Researcher: The target is the HTH-type transcriptional regulator EthR from Actinomycetes.

Target sequence: MHGQHVSEHAPDQQAVPALRRRGDKHRQAILQAVRELLQERPFAELSVSTISNRAGVARSGFYFYFDSKYAVLAQILAEAAEELEELTHYFAPRQPGESPQQFAKRMVGSAAVVYAHNDPVMMACNAARHTDIEIREILERQFDVVLREIVGVVEAEMRAGTANPISDDLPTLIRTLAGTTALVLTGDPLLVGRDSDPDRRVRVLEQMWLTALWGGAPKA

Starting minibinder sequence: GFQEQLEAFQAQAEELRAKHKALINTKDREAKKALLKEMLEFKADIWAVQTDVVNAPPTPENKRIVSEMIDTSTDIFFAEGEVFLSLVFF

Here is the predicted structure of the unmutated complex.
């Protein structure tokens, strides 16, 4: 039975501004501790005690800010998602003069940069989405944003007569292609093969996107 | 002409890539955010000229020039993604 922990000596949140700013530093220290520890070991191996020790806070101080290690991870992910929306969008509109082949390469290549980074925080979030609803909902919103942008680009191509998707159900087609791309680029040996070459996977994905949306249309 | 503009964009892209390499492994968040804004401005500028080339007579030289501008812009798009990821997770 988990009891509530009051920080042994933490002042009331309504205290003078300096004390609240010290609390803000502790909250940020906990977030940073998780970022650092994930560079060293898998999220599953982290405990509140390990995180608290790295952050320089008491275990009760951890629970003042977060209900669990998953709450910390969800906050890291939420901040990352917010920055993503402020700086740019995931898929730029088709460049002037860009061929379908060049666009497919750019689209898959951008995803491959993300997955080749093999970021421990993103790996932790991807695994945790099966057990933590807040993490899952953040990831779902970000994926939906990307999918809507892609659908918009392809719809414009269809109006111009340049795209010929293999299915009339464009949203489902795009989600299927994007989901397959994410799955393949994650690189789980069960699914892609133990000795799979990432560059060959990228090339096949490019052909899949090109063929599915342009039906093998000629290069511009 | 368009060739001169292409060469200027290629030189500017080399400067942006150099900044990318210098900053990618640092924790200087403000410098990285400034670099992302420079990359966005670069993309807007080169895409405007790409539009001009596409609307010009479709000579073999103009087709080559727009293709090279697209490759140059795409390289910056990838570098932008790498800088962005370093901001999010570093």
């Amino acid at each position: 039975m988990h009891g509530q922990h009051v920080s042994e000596h933490a002042p009331d949140q309504q205290a003078v501004p300096a004390l609240r700013r010290r609390g803000d530093k502790h909250r940020q220290a906990i977030l940073q501790a998780v970022r650092e520890l994930l560079q060293e070991r898998p999220f599953a191996e982290l405990s509140v005690s390990t995180i608290s020790n790295r952050a320089g806070v008491a275990r009760s101080g951890f629970y003042f800010y977060f209900d669990s290690k998953y709450a910390v991870l969800a906050q890291i992910l939420a901040e990352a998602a917010e920055e993503l929306e402020e700086l740019t969008h995931y898929f730029a509109p088709r460049q002037p003069g860009e061929s379908p082949q060049q666009f497919a390469k750019r689209m898959v290549g951008s995803a491959a940069v993300v997955y080749a980074h093999n970021d421990p925080v993103m790996m932790a979030c991807n695994a945790a989405r099966h057990t933590d609803i807040e993490i899952r909902e953040i990831l779902e919103r970000q994926f939906d944003v990307v999918l809507r942008e892609i659908v918009g680009v392809v719809e414009a191509e269809m109006r111009a007569g340049t795209a010929n998707p293999i299915s009339d159900d464009l949203p489902t087609l795009i989600r299927t292609l994007a989901g397959t791309t994410a799955l393949v680029l994650t690189g789980d040996p069960l699914l892609v093969g133990r000795d799979s070459d990432p560059d060959r996977r990228v090339r096949v994905l490019e052909q899949m996107w090109l063929t599915a949306l342009w039906g093998g249309a000629p290069k511009a | 002409g368009f060739q001169e503009q292409l060469e200027a964009f290629q030189a500017q892209a080399e400067e942006l890539r150099a900044k990318h390499k210098a900053l990618i492994n640092t924790k200087d968040r403000e410098a990285k955010k400034a670099l992302l804004k420079e990359m966005l401005e670069f993309k807007a500028d080169i895409w405007a000229v790409q539009t001009d080339v596409v609307n010009a007579p479709p000579t073999p030289e103009n087709k080559r020039i727009v293709s090279e501008m697209i490759d140059t812009s795409t390289d910056i798009f990838f570098a932008e993604g790498e800088v962005f990821l370093s901001l999010v997770f570093f």

Modeller: All the structures and outcomes here are computed predictions, and none has been confirmed by experiment.

Researcher: The first mutant carries F77Q. The binder's F77, on helix 3, lies against the target's A92, R106 and S110. What does glutamine do there?

Modeller: The modelled interface improves greatly, and this mutant becomes the running best. Q77 touches the target's F91 and R106 and hydrogen-bonds to S110, while the binder's L40 gains contact with the target's Y90. A polar amide probably suits the neighbouring serine and arginine better than a large nonpolar ring does.

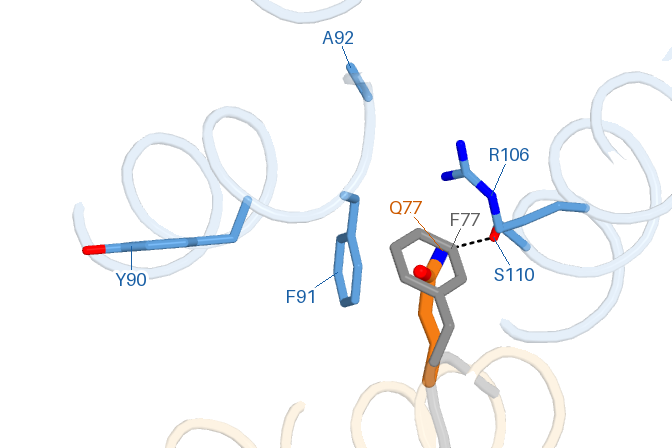
F77Q is shown with the old side chain in gray, the new one in orange, and the target's Y90, F91, A92, R106 and S110 in blue. Each close-up shows one of several predicted models, with close polar atoms joined by dashes; a bond that most other predictions lack is treated as absent in the text.

Researcher: What about W47Y? This helix 2 tryptophan hydrogen-bonds to the target's Q95 and rests against both Q95 and P96.

Modeller: The ranking hardly moves, so W47 stays. Tyrosine still touches Q95 but loses the hydrogen bond and the P96 contact. Another aromatic ring may cover enough of this target loop to serve.

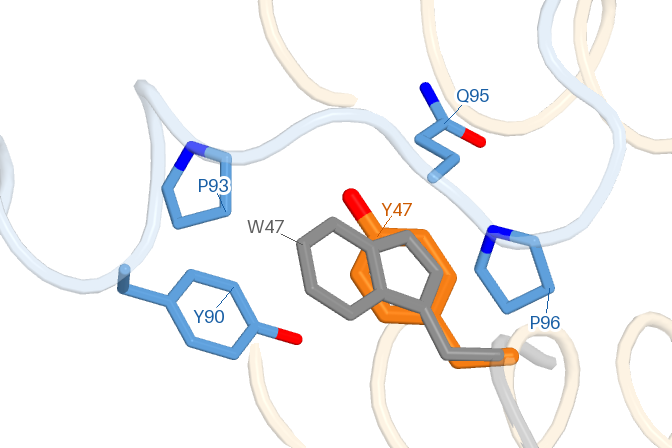
W47Y is shown beside the target's Y90, P93, Q95 and P96.

Researcher: And F78D together with V88T? The binder's F78 covers the target's R106, G109, S110 and V113, and the binder's V88 meets the target's A80.

Modeller: That mutant scores far below the running best. D78 only grazes G109, S110 and V113, whereas T88 keeps valine's A80 contact and its backbone hydrogen bond to the target's R35. Glycine leaves room on a helix surface for a ring to lie flat, and a short, charged aspartate would fill that space poorly. F78D is thus the likelier cause, though the pair doesn't isolate it.

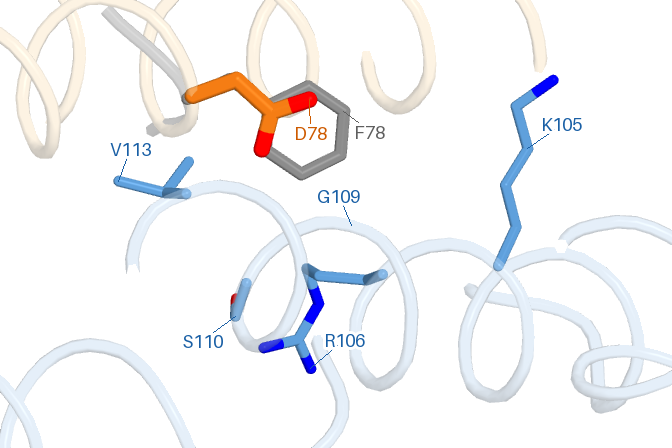
F78D appears with the target's K105, R106, G109, S110 and V113.

Researcher: Another mutant combines I70F and L85F. The binder's I70 touches the target's G97, E98 and Q102, while its L85 sits against the target's V113 and V114.

Modeller: It ranks lower, and neither edit is kept. F70 meets the target's Q95, G97 and E98, and F85 meets the target's L84, V114 and H117. The binder also settles differently, gaining hydrogen bonds to the target's H89 and Y90, but its W47 leaves the target's P96 and its Q50 stops bonding to the target's Q95. Extra bulk at either position may push it out of register.

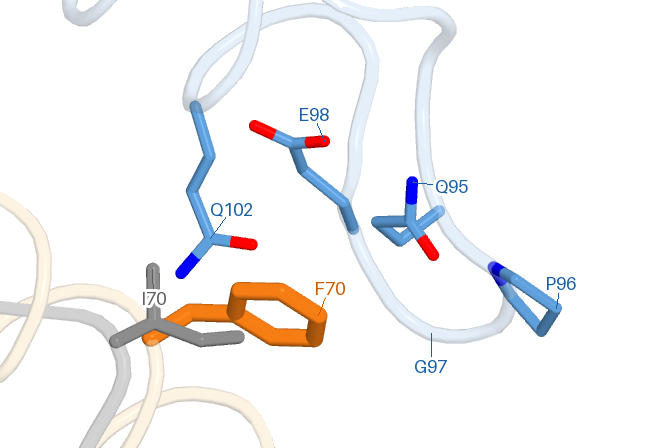
I70F is drawn near the target's Q95, P96, G97, E98 and Q102.

Researcher: How does I70R fare with F89V? I70 has those same neighbours, and the binder's F89 touches the target's D119, V121 and M122, with a backbone hydrogen bond to the target's Q39.

Modeller: By the model, this mutant is far less likely to bind, and it is dropped. The binder can't be placed reliably, so there are no new contacts to explain the result or to separate the two edits.

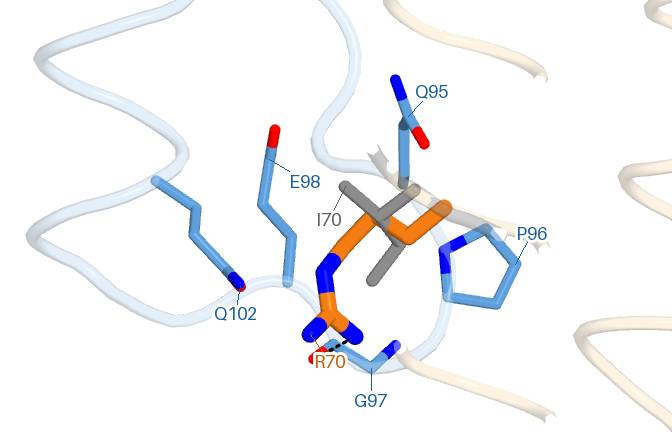
I70R is shown with the target's Q95, P96, G97, E98 and Q102.

Researcher: On helix 2, the binder's L40 leans on the target's Y90. What happens with L40I?

Modeller: It scores about level with the running best, which stays as it is. I40 still touches Y90 and adds a backbone hydrogen bond to it. The two similarly sized nonpolar side chains seem interchangeable here.

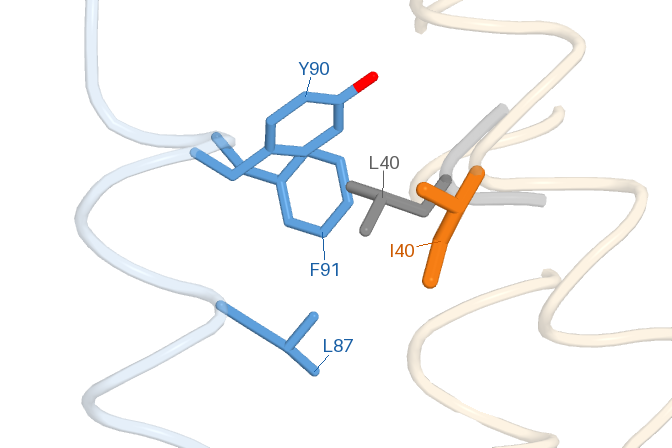
L40I appears beside the target's L87, Y90 and F91.

Researcher: L85R puts a charge where the binder's leucine meets the target's V113 and V114. How does that compare?

Modeller: The modelled interface deteriorates, so L85 remains. Arginine forms a salt bridge with the target's D119, touches its H117 and hydrogen-bonds to the backbone of V113. Those polar contacts probably fail to repay the loss of nonpolar packing against the valines and the cost of stripping water from a charge.

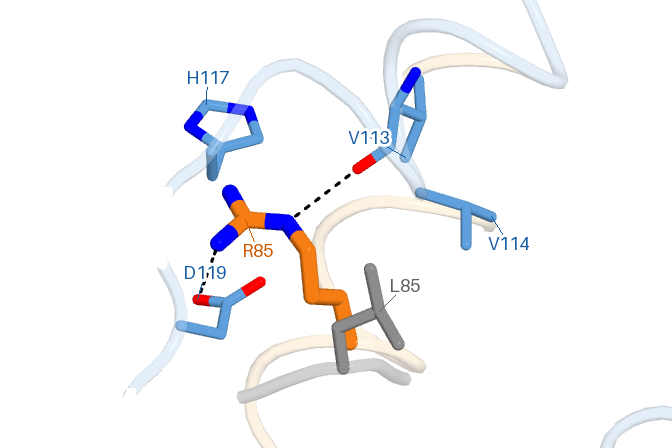
L85R is drawn among the target's V113, V114, H117 and D119.

Researcher: I70V trims one carbon from the binder side chain that touches the target's G97, E98 and Q102. What is the effect?

Modeller: This mutant ranks higher and becomes the running best, carrying F77Q and I70V. V70 keeps E98 and Q102. The binder's K43 now touches the target's Y90, and its E82 hydrogen-bonds to the target's H117. Meanwhile the binder's T51, S73 and Q77 lose their contacts with the target's P96, Q95 and R106, respectively. A smaller side chain may let helix 3 sit more comfortably beside the loop.

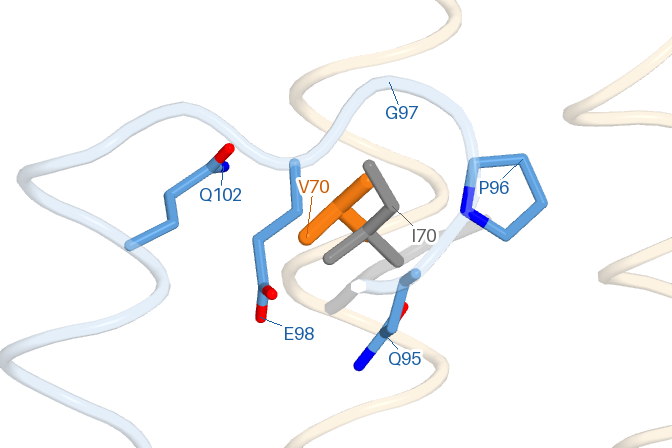
I70V appears next to the target's Q95, P96, G97, E98 and Q102.

Researcher: What about L40D, which swaps the binder's leucine beside the target's Y90 for an acid?

Modeller: There is little change in rank, and the edit isn't carried forward. D40 makes no lasting contact with the target. The binder's T51 and S73 regain their loop contacts, while its K43, W47 and E80 lose contact with the target's Y90, P96 and F91, respectively. With both isoleucine and aspartate tolerated, position 40 appears to contribute little.

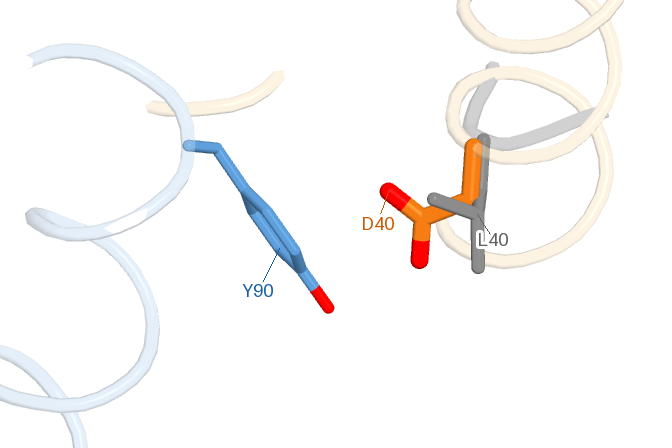
L40D is shown with the target's Y90.

Researcher: Next is L36K with F90Q. The binder's L36 has no consistent partner on the target. Its terminal F90 touches the target's Q39 and makes a backbone hydrogen bond to the target's Q32.

Modeller: The pair scores above the running best, and both edits are kept. K36 has no consistent partner either, and Q90 just brushes the target's R35. The binder's W47, T51 and V70 gain contacts at the target's Q95 and P96, while its L40, K43 and Q77 lose contacts at the target's Y90 and F91. The benefit may come from a closer fit at the loop, but the edited residues' own contacts don't explain it, and neither can be credited alone.

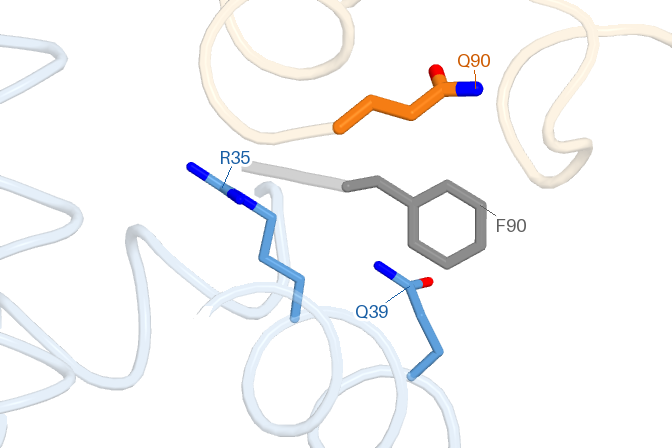
F90Q is drawn with the target's R35 and Q39.

Researcher: How about Q77V with L85V? In the running best, the binder's Q77 now rests on the target's Y90, and its L85 on the target's V113.

Modeller: The model makes this mutant less likely to bind, so it is set aside. V77 touches the target's F91, and V85 scarcely reaches the target's V113 and V114. Among other shifts, the binder's K36 gains a salt bridge with the target's E83, but its V70 loses the target's Q95 and G97, and its F78 loses V113. Valine may be too short at 85 or too nonpolar at 77, or both.

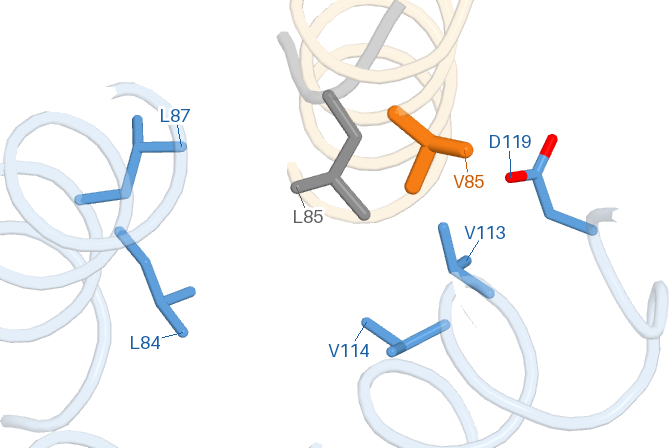
L85V appears with the target's L84, L87, V113, V114 and D119.

Researcher: The binder's F89 now nestles among the target's I76, L77, A80, L84, D119, V121 and M122, with a backbone hydrogen bond to the target's R35. What does F89I do?

Modeller: It ranks about the same, and F89 stays. Isoleucine retains only D119, V121 and M122, while the binder's L85 picks up the target's V114. Covering the V121 and M122 side of this patch may be sufficient.

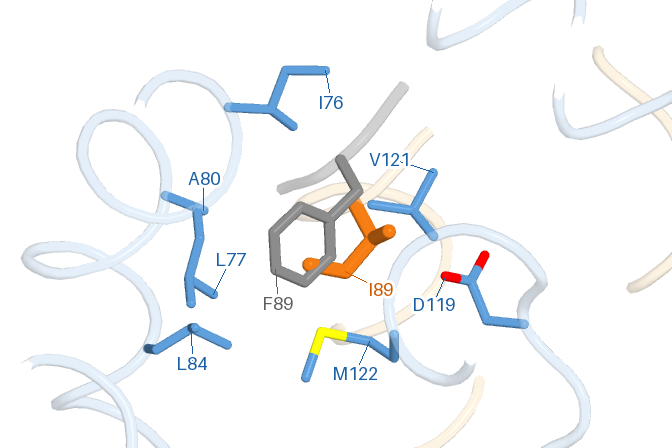
F89I is shown amid the target's I76, L77, A80, L84, D119, V121 and M122.

Researcher: F78Y adds a hydroxyl to the binder's ring over the target's R106, G109, S110 and V113. How does it rank?

Modeller: Roughly level, so the running best is unchanged. Y78 still covers G109, S110 and V113, and trades the R106 contact for a hydrogen bond to the backbone of the target's K105. That suggests the ring itself is what matters.

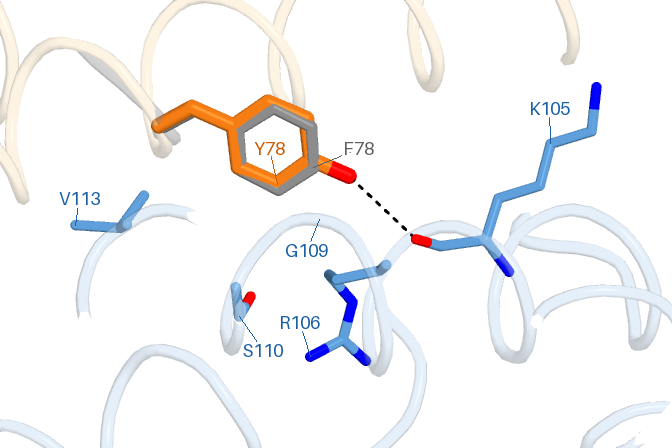
F78Y is drawn against the target's K105, R106, G109, S110 and V113.

Researcher: And V88R? The binder's valine touches the target's A80 and E83.

Modeller: This mutant scores below the running best and isn't kept. R88 holds both contacts and adds a salt bridge with E83, so the contacts alone don't explain the drop. Possibly the bridge gains too little to pay for confining a long, flexible side chain.

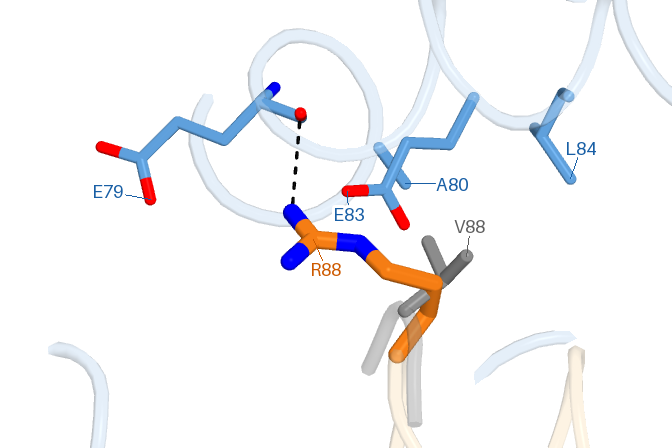
V88R appears beside the target's E79, A80, E83 and L84.

Researcher: E82Q removes the charge from a binder residue that touches the target's V113. What follows?

Modeller: The modelled interface neither improves nor deteriorates appreciably, and E82 remains. Q82 touches V113 and also the target's H117. The charge seems dispensable when the side chain keeps its shape.

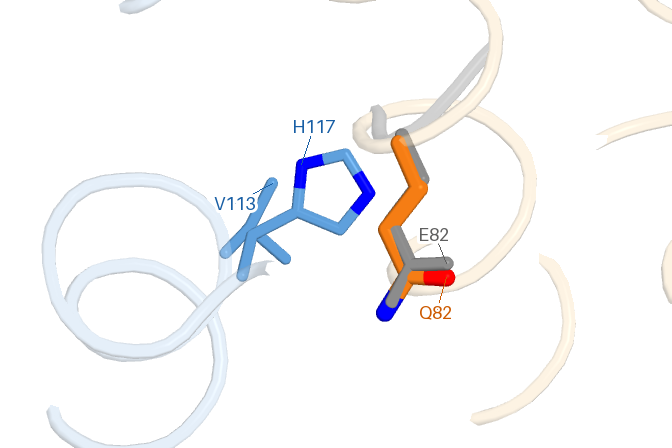
E82Q is shown near the target's V113 and H117.

Researcher: What about A18K with K63Q? Neither the binder's A18, on helix 1, nor its K63, on helix 3, is in regular contact with the target.

Modeller: The ranking holds steady, and neither edit is adopted. K18 and Q63 don't engage the target either, which probably explains why they matter so little.

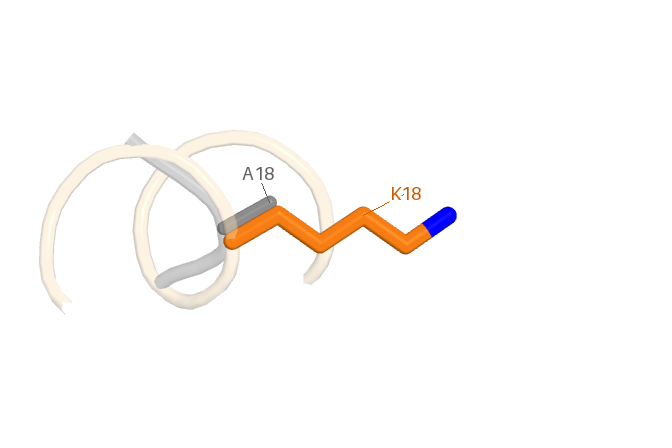
A18K is shown with no target residue close enough to be drawn.

Researcher: Which design is best overall?

Modeller: The one carrying L36K, I70V, F77Q and F90Q. It ranks far higher than the start, and its interface is predicted with confidence.

Final sequence: GFQEQLEAFQAQAEELRAKHKALINTKDREAKKALKKEMLEFKADIWAVQTDVVNAPPTPENKRIVSEMVDTSTDIQFAEGEVFLSLVFQ

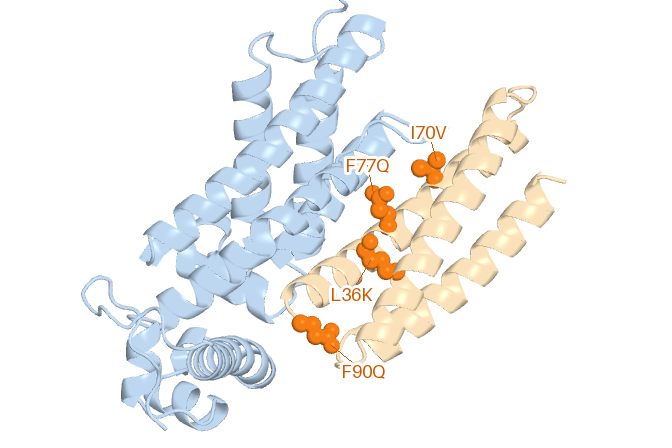
The whole final complex shows the target in pale blue and the binder in pale orange, with side chains that differ from the start as orange spheres.

Researcher: What does this target want from a binder?

Modeller: The predictions favor a hydrogen-bonded grip on the target's loop around Q95, next to nonpolar cover over its helices. The binder's W47, Q50, S73 and T74 bond to Q95, its W47, Q50 and T51 rest against the target's P96, and its S67 and D71 bond to the target's Q102. Of these, only position 47 is varied, and tyrosine serves about equally. Nearby on the binder, the model prefers a small valine at 70 and, strongly, glutamine over phenylalanine at 77.

Further along the binder's helix 3, it favors an aromatic ring at 78 over the target's G109, leucine at 85 against the target's V113, a compact valine at 88, and phenylalanine or isoleucine at 89 beside the target's V121 and M122. The binder's F84 adds cover over the target's L84 and L87. Lysine at 36 and glutamine at 90 of the binder are favored as a pair.

The predictions argue against arginine at binder positions 85 and 88, even though each forms a salt bridge. Less certainly, since the evidence comes from paired edits, they also argue against bulky side chains at 70, aspartate at 78, phenylalanine at 85, and valine at 77, 85 or 89.